# Mutating a nanobody against a bacterial carrier domain-containing protein

The starting design is a nanobody that sits against a largely helical face of a bacterial carrier domain-containing protein. All structures and binding outcomes here are computational predictions, not experimental measurements.

Target: MERTEILSIMNAIMAKKGRAEITDESQATRDVNFRSLDFSEAALRIEMKIDRELTFDAASMRKIETVKDVLDFFEEATKPA

Starting design: EVQLVESGGGLVQPGGSLTLSCAASGSTSSIEFTAWYRQAPGKKRELVAGIFILGTTLYMDSVKGRFTISRDNAKNSVYLQMNSLRAEDTAVYYCAAGFWNIGLRPEEFDYWGQGTLVTVSS

Residues are numbered sequentially along each chain, not by an antibody scheme. The binder's CDR2 covers hydrophobic target residues including L37, L44, F56 and M61, while CDR3 hydrogen-bonds to target S36 and CDR1 forms a salt bridge with target R35. Every mutation is in the binder, and each mutant is built on and compared with the best design so far, called the template.

## L54Y and Y59R

Q: In CDR2, L54 rests against target L37, S40, E41 and L44, and Y59 shares a backbone hydrogen bond with target A58. Would L54Y with Y59R leave binding unaffected?

A: No, predicted binding drops. The mutant cannot be placed reliably on the target. Tyrosine may fit the leucine's site poorly, but either mutation could be responsible.

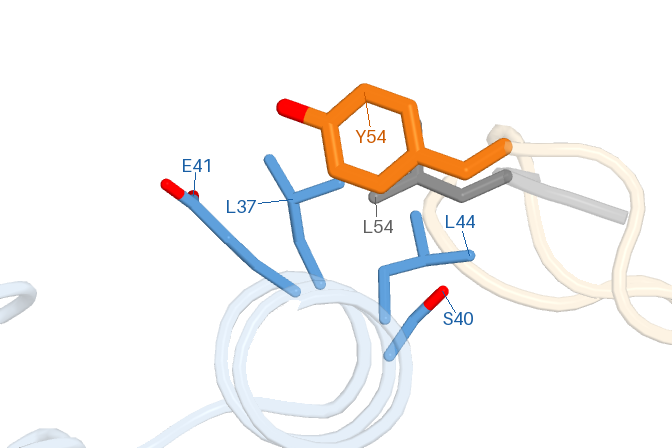
L54Y, with the old side chain gray, the new one orange, and target L37, S40, E41 and L44 blue. The close-ups each come from a single predicted structure, whose polar contacts are dashed; a bond that most other predictions lack is treated as absent in the text.

## G103S

Q: G103 in CDR3 grazes target M61, R62 and I64. Does G103S leave affinity intact?

A: No, computed affinity falls. No clear binding arrangement emerges, so contacts cannot explain the loss.

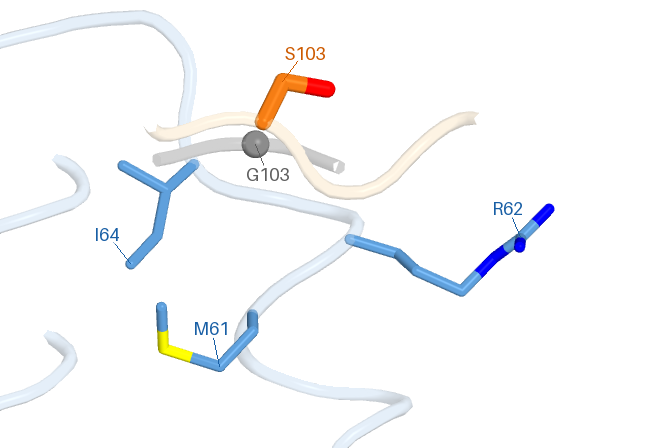
G103S beside target M61, R62 and I64.

## W100E and G103A

Q: In CDR3, W100 lies against target R30, N33 and R35, while G103 makes only light contact. Would you expect W100E with G103A to help the binder engage?

A: No, the pair is predicted to hinder engagement. The new contacts are uncertain. Glutamate complements arginine in charge, but may not replace tryptophan's broad surface.

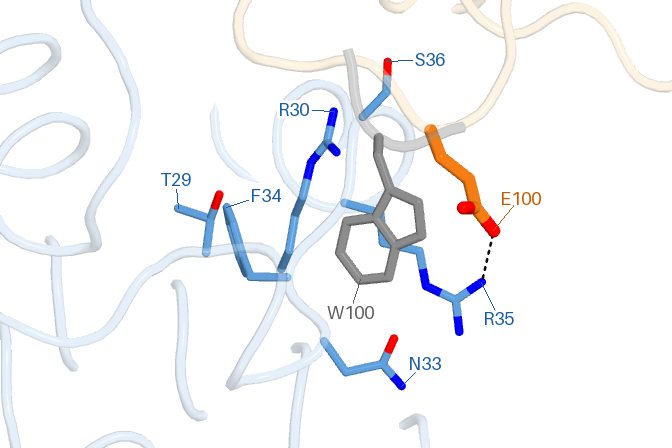
W100E near target R30, N33 and R35.

## Y59W and L104Y

Q: Binder Y59 bonds to the backbone of target A58, and L104 in CDR3 touches target M61. Which binds more strongly, the Y59W and L104Y mutant or the template?

A: The template, by prediction. The mutant has no dependable placement, and either larger side chain might crowd this edge of the interface.

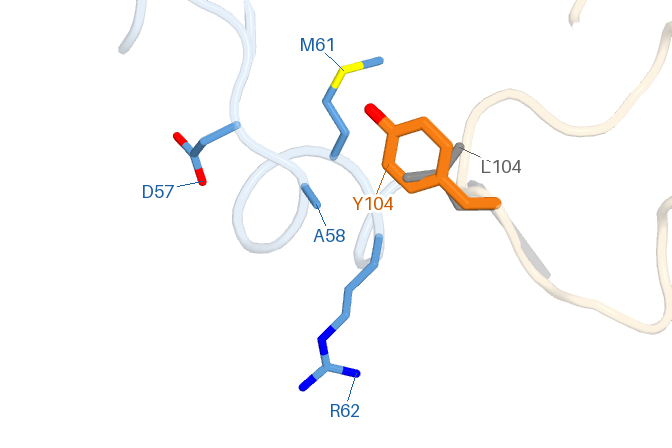
L104Y near target A58, M61 and R62.

## I102S

Q: I102 in CDR3 nestles among target T29, F34, R35, F39 and I64. Does I102S strengthen the binder's hold?

A: No, predicted binding gets far weaker. The complex is unresolved, but small, polar serine probably leaves this mostly hydrophobic pocket unfilled.

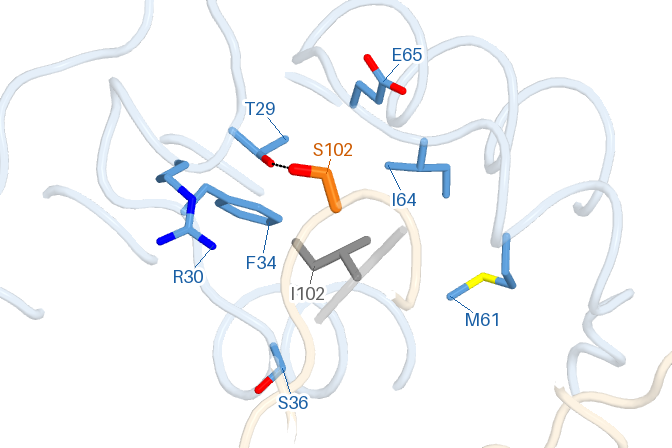
I102S among target T29, F34 and I64.

## L54N and Y59F

Q: Binder L54 covers the target helix from L37 to L44, and binder Y59 bonds to target A58. Is it true that L54N with Y59F leaves binding unaffected?

A: No, binding is expected to drop. The mutant's position is uncertain. Phenylalanine can still make a backbone bond, so lost hydrophobic contact at position 54 is a plausible cause, though not an isolated one.

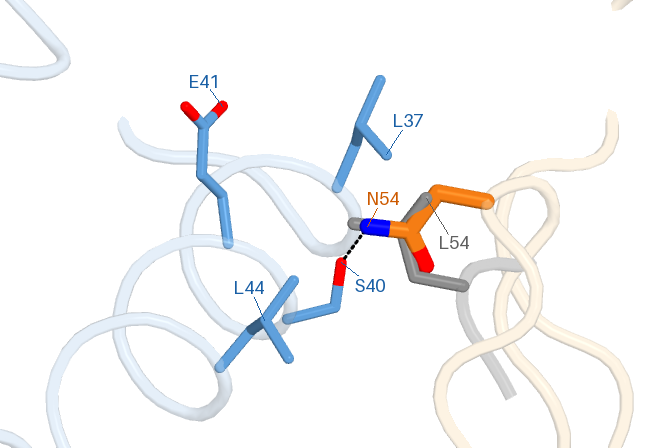
L54N facing target L37, S40, E41 and L44.

## N101R and L104D

Q: In CDR3, the N101 backbone bonds to target S36, and L104 meets target M61. Does affinity survive N101R with L104D?

A: No, modelled affinity drops. Without a reliable structure, both arginine's bulk and aspartate's charge beside methionine remain possible causes.

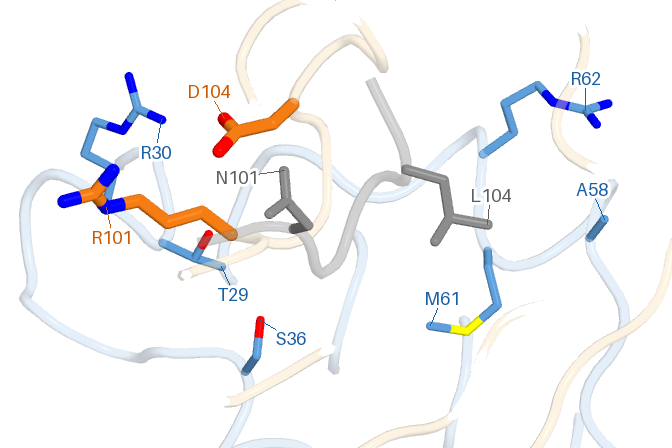
L104D and N101R, laid onto the template's pose, near target R30, S36 and M61.

## E32Q and L54R

Q: E32 in CDR1 pairs with target R35 and bonds to the backbone of target L37, a residue that binder L54 also touches. Should E32Q with L54R help engagement?

A: No, the prediction is poorer engagement. Contacts cannot be assigned, but glutamine lacks the charge for a salt bridge, and arginine may suit the leucine's site badly.

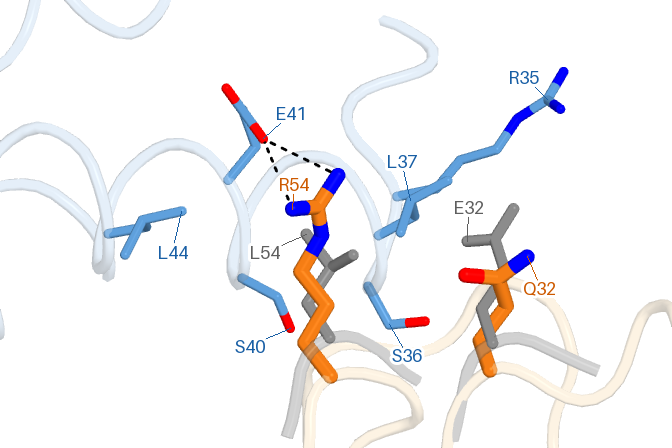
L54R and E32Q near target R35, L37, E41 and L44.

## I53M and L58D

Q: In CDR2, I53 brushes target L37, and L58 sits against target F56, A58 and M61. How does I53M with L58D rank against the template?

A: The template is predicted to bind more strongly. The mutant finds no convincing fit, perhaps because aspartate is costly to bury on a hydrophobic patch.

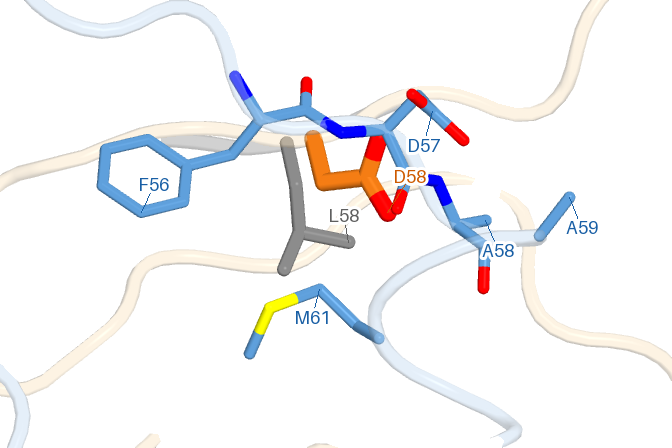
L58D, laid onto the template's pose, beside target F56, A58 and M61.

## L58Y and I102W

Q: Binder L58 covers the patch around target F56, and binder I102 fills the pocket by target F34 and F39. Does L58Y with I102W tighten the hold?

A: No, computed binding weakens. The geometry is uncertain, and either aromatic ring may be too large for its site.

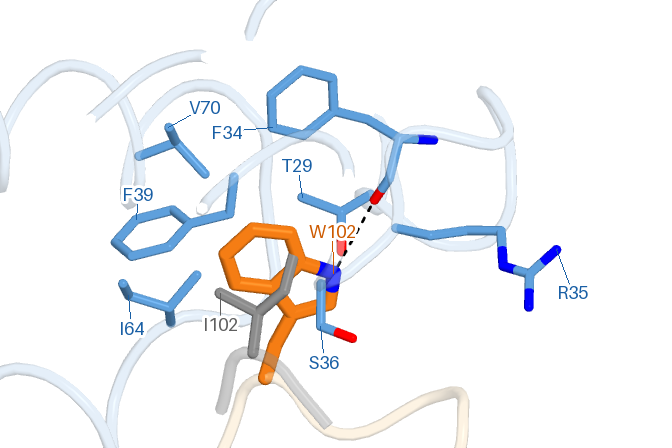
I102W among target T29, F34, F39 and I64.

## F33V and G103S

Q: F33 in CDR1 only just reaches target S36, and binder G103 skims target M61, R62 and I64. Would F33V with G103S leave binding unchanged?

A: No, predicted binding rises greatly, and this mutant becomes the template. Binder V33 now rests on target S36, and binder S103 on target R62. Binder R105 gains contact with R62 and a bond to its backbone, while binder L47 and L104 release target A58 and M61, respectively.

Since G103S alone fares worse, F33V makes the difference when serine is present, perhaps by giving the loops room to settle. Whether serine then adds anything is untested.

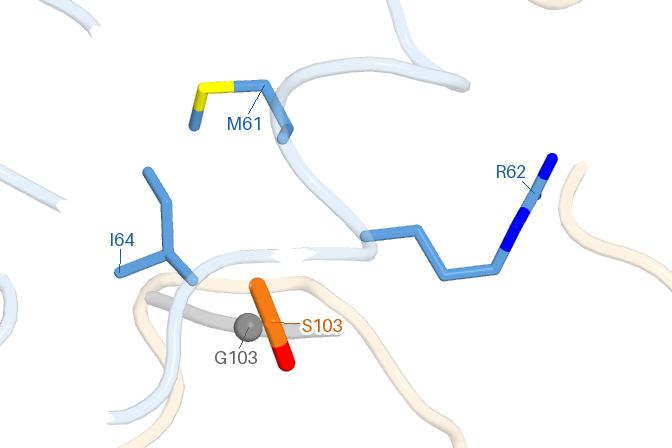
G103S with target M61, R62 and I64.

## E32L and S103V

Q: Binder E32 touches target R35, S36 and L37, forming a salt bridge with R35, and binder S103 meets target R62. Does E32L with S103V leave affinity intact?

A: No, predicted affinity falls sharply. No trustworthy arrangement emerges. Leucine cannot keep the salt bridge, and branched valine may crowd CDR3, but their effects are not separated.

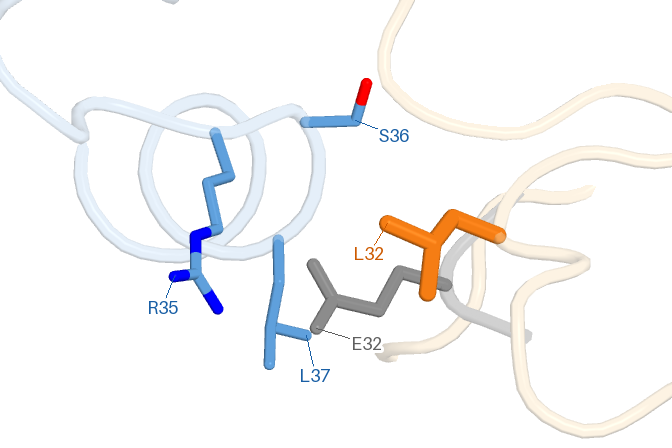
E32L beside target R35, S36 and L37.

## W100D

Q: Binder W100 spans target R30, N33 and R35, and its backbone bonds to target S36. Would you expect W100D to help?

A: No, it is predicted to hinder binding. Aspartate still touches target R35, and both it and binder E108 form salt bridges with target R30. These apparently cannot compensate for losing the broad ring and the backbone bond.

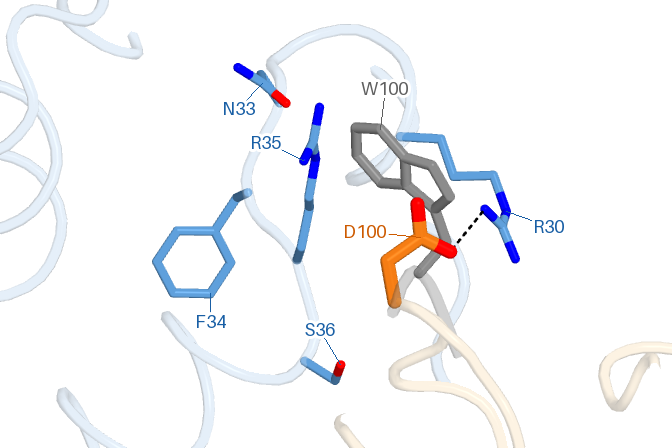
W100D near target R30, N33 and R35.

## V33I and R105Q

Q: Binder V33 touches target S36. In CDR3, R105 bonds to the backbones of target R62 and I64 and pairs with target E65. Which binds more strongly, the template or V33I with R105Q?

A: The template, by a wide predicted margin. Binder I33 still touches S36, and Q105 keeps R62 but loses I64 and E65. Some contacts appear elsewhere, yet binder F99 loses its hydrogen bonds to S36. The missing charge, or displacement by the larger isoleucine, could be responsible.

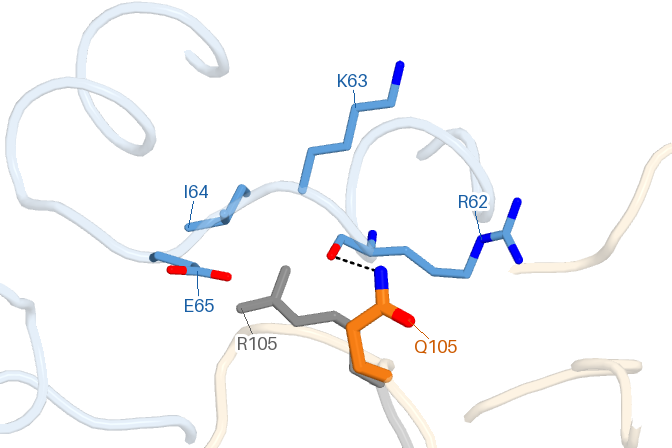
R105Q beside target R62, I64 and E65.

## T56K

Q: T56 in CDR2 leans on target F56. Does T56K strengthen the binder's hold?

A: Yes, predicted binding strengthens, and T56K joins the template. Lysine keeps the F56 contact, adding a salt bridge with target E47 and a hydrogen bond to the backbone of target L54. Its long chain probably lets it cover the ring while reaching these polar partners.

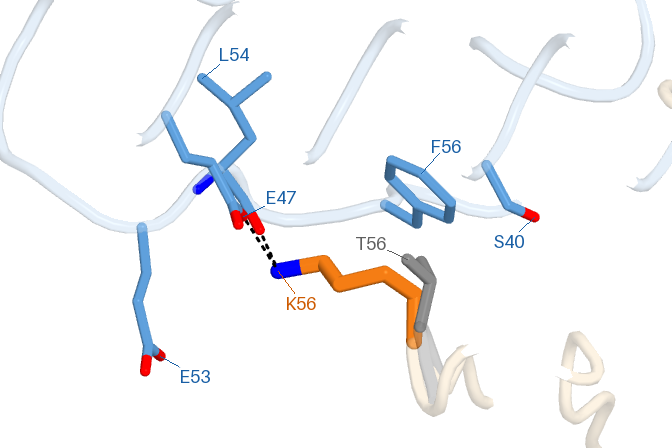
T56K near target E47, L54 and F56.

## E32D and F99V

Q: Binder E32 pairs with target R35, while F99 in CDR3 touches R35 and bonds through its backbone to target S36. Is binding unaffected by E32D with F99V?

A: No, computed binding rises, and both mutations enter the template. The two positions keep their contacts. Binder W100 gains target F34, binder I102 trades target R35 for S36, and binder F52 loses target F39. Binder D61 also no longer lies close to the like-charged target D57. The smaller side chains may allow better seating, though neither can be credited alone.

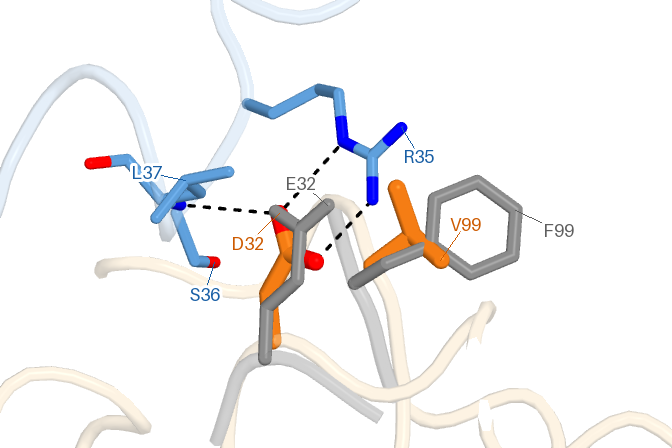
E32D and F99V beside target R35, S36 and L37.

## V33T and W100Y

Q: Binder V33 meets target S36, and binder W100 covers target R30, N33, F34 and R35. Does V33T with W100Y preserve affinity?

A: No, modelled affinity drops steeply. Threonine scarcely reaches S36. Tyrosine makes a backbone bond to S36 but keeps only R35 of tryptophan's partners, and binder D32 loses its salt bridge. Together the mutations seem to loosen the grip around R35.

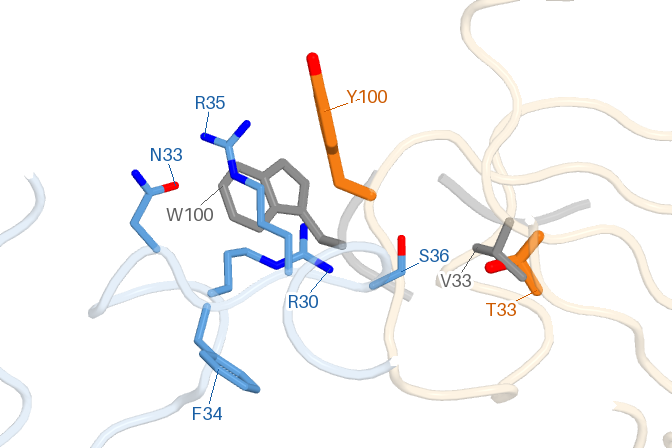
W100Y and V33T near target R30, N33, F34, R35 and S36.

## L54Y and Y59W

Q: Binder L54 contacts target L37, S40, E41 and L44, while binder Y59 now only grazes target A58. Would you expect L54Y with Y59W to aid engagement?

A: No, the pair is predicted to hinder it greatly. Tyrosine loses L44, and tryptophan makes no consistent target contact. Leucine probably fits this helix better, although it is never replaced on its own.

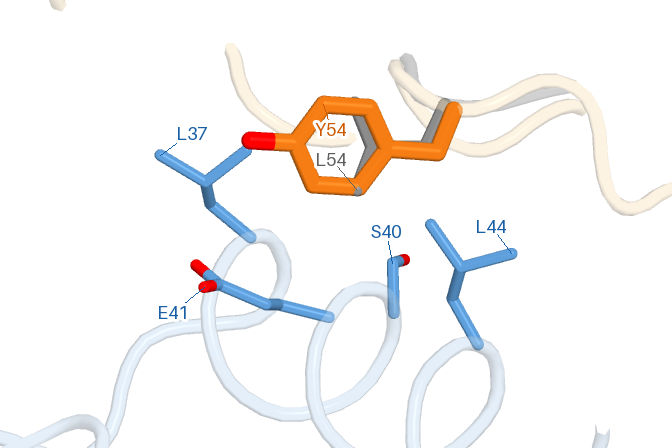
L54Y against target L37, S40, E41 and L44.

## The design with E32D, F33V, T56K, F99V and G103S

The last template is the best design overall. It has a confidently modelled interface and is predicted to bind far better than the start.

Final design: EVQLVESGGGLVQPGGSLTLSCAASGSTSSIDVTAWYRQAPGKKRELVAGIFILGKTLYMDSVKGRFTISRDNAKNSVYLQMNSLRAEDTAVYYCAAGVWNISLRPEEFDYWGQGTLVTVSS

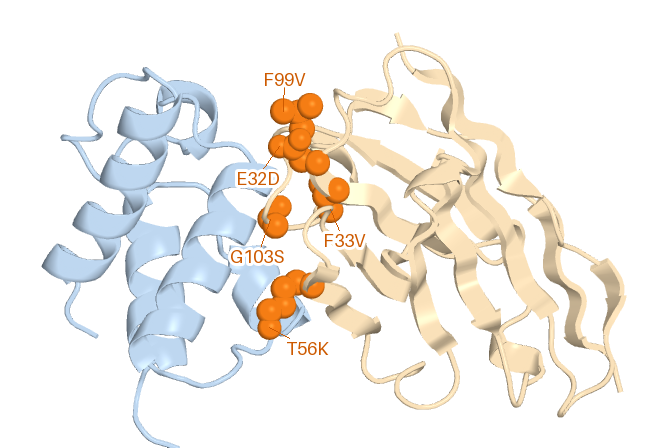
The final complex, with the target pale blue, the binder pale orange and side chains that differ from the start as orange spheres.

## What this target wants from a binder

Around target R35, S36 and L37, the predictions favor an acidic residue at binder position 32, compact valine at 33, and backbone hydrogen bonds from 99 and 101. Aspartate at 32 with valine at 99 is the best pairing tried.

They also favor well-fitted hydrophobic side chains: binder W100 across target R30 and R35, binder I102 in the pocket by target F34 and F39, and binder F52, L54 and L58 along the CDR2 face. At the edges, binder K56 and E108 pair with target E47 and R30, respectively, while binder S103 and R105 meet target R62.

The predictions argue against replacing W100 or I102 with small polar residues. Evidence from paired mutations, which is less direct, also discourages removing the charge at 32 or 105 and putting polar or bulky aromatic residues at 54 or 58.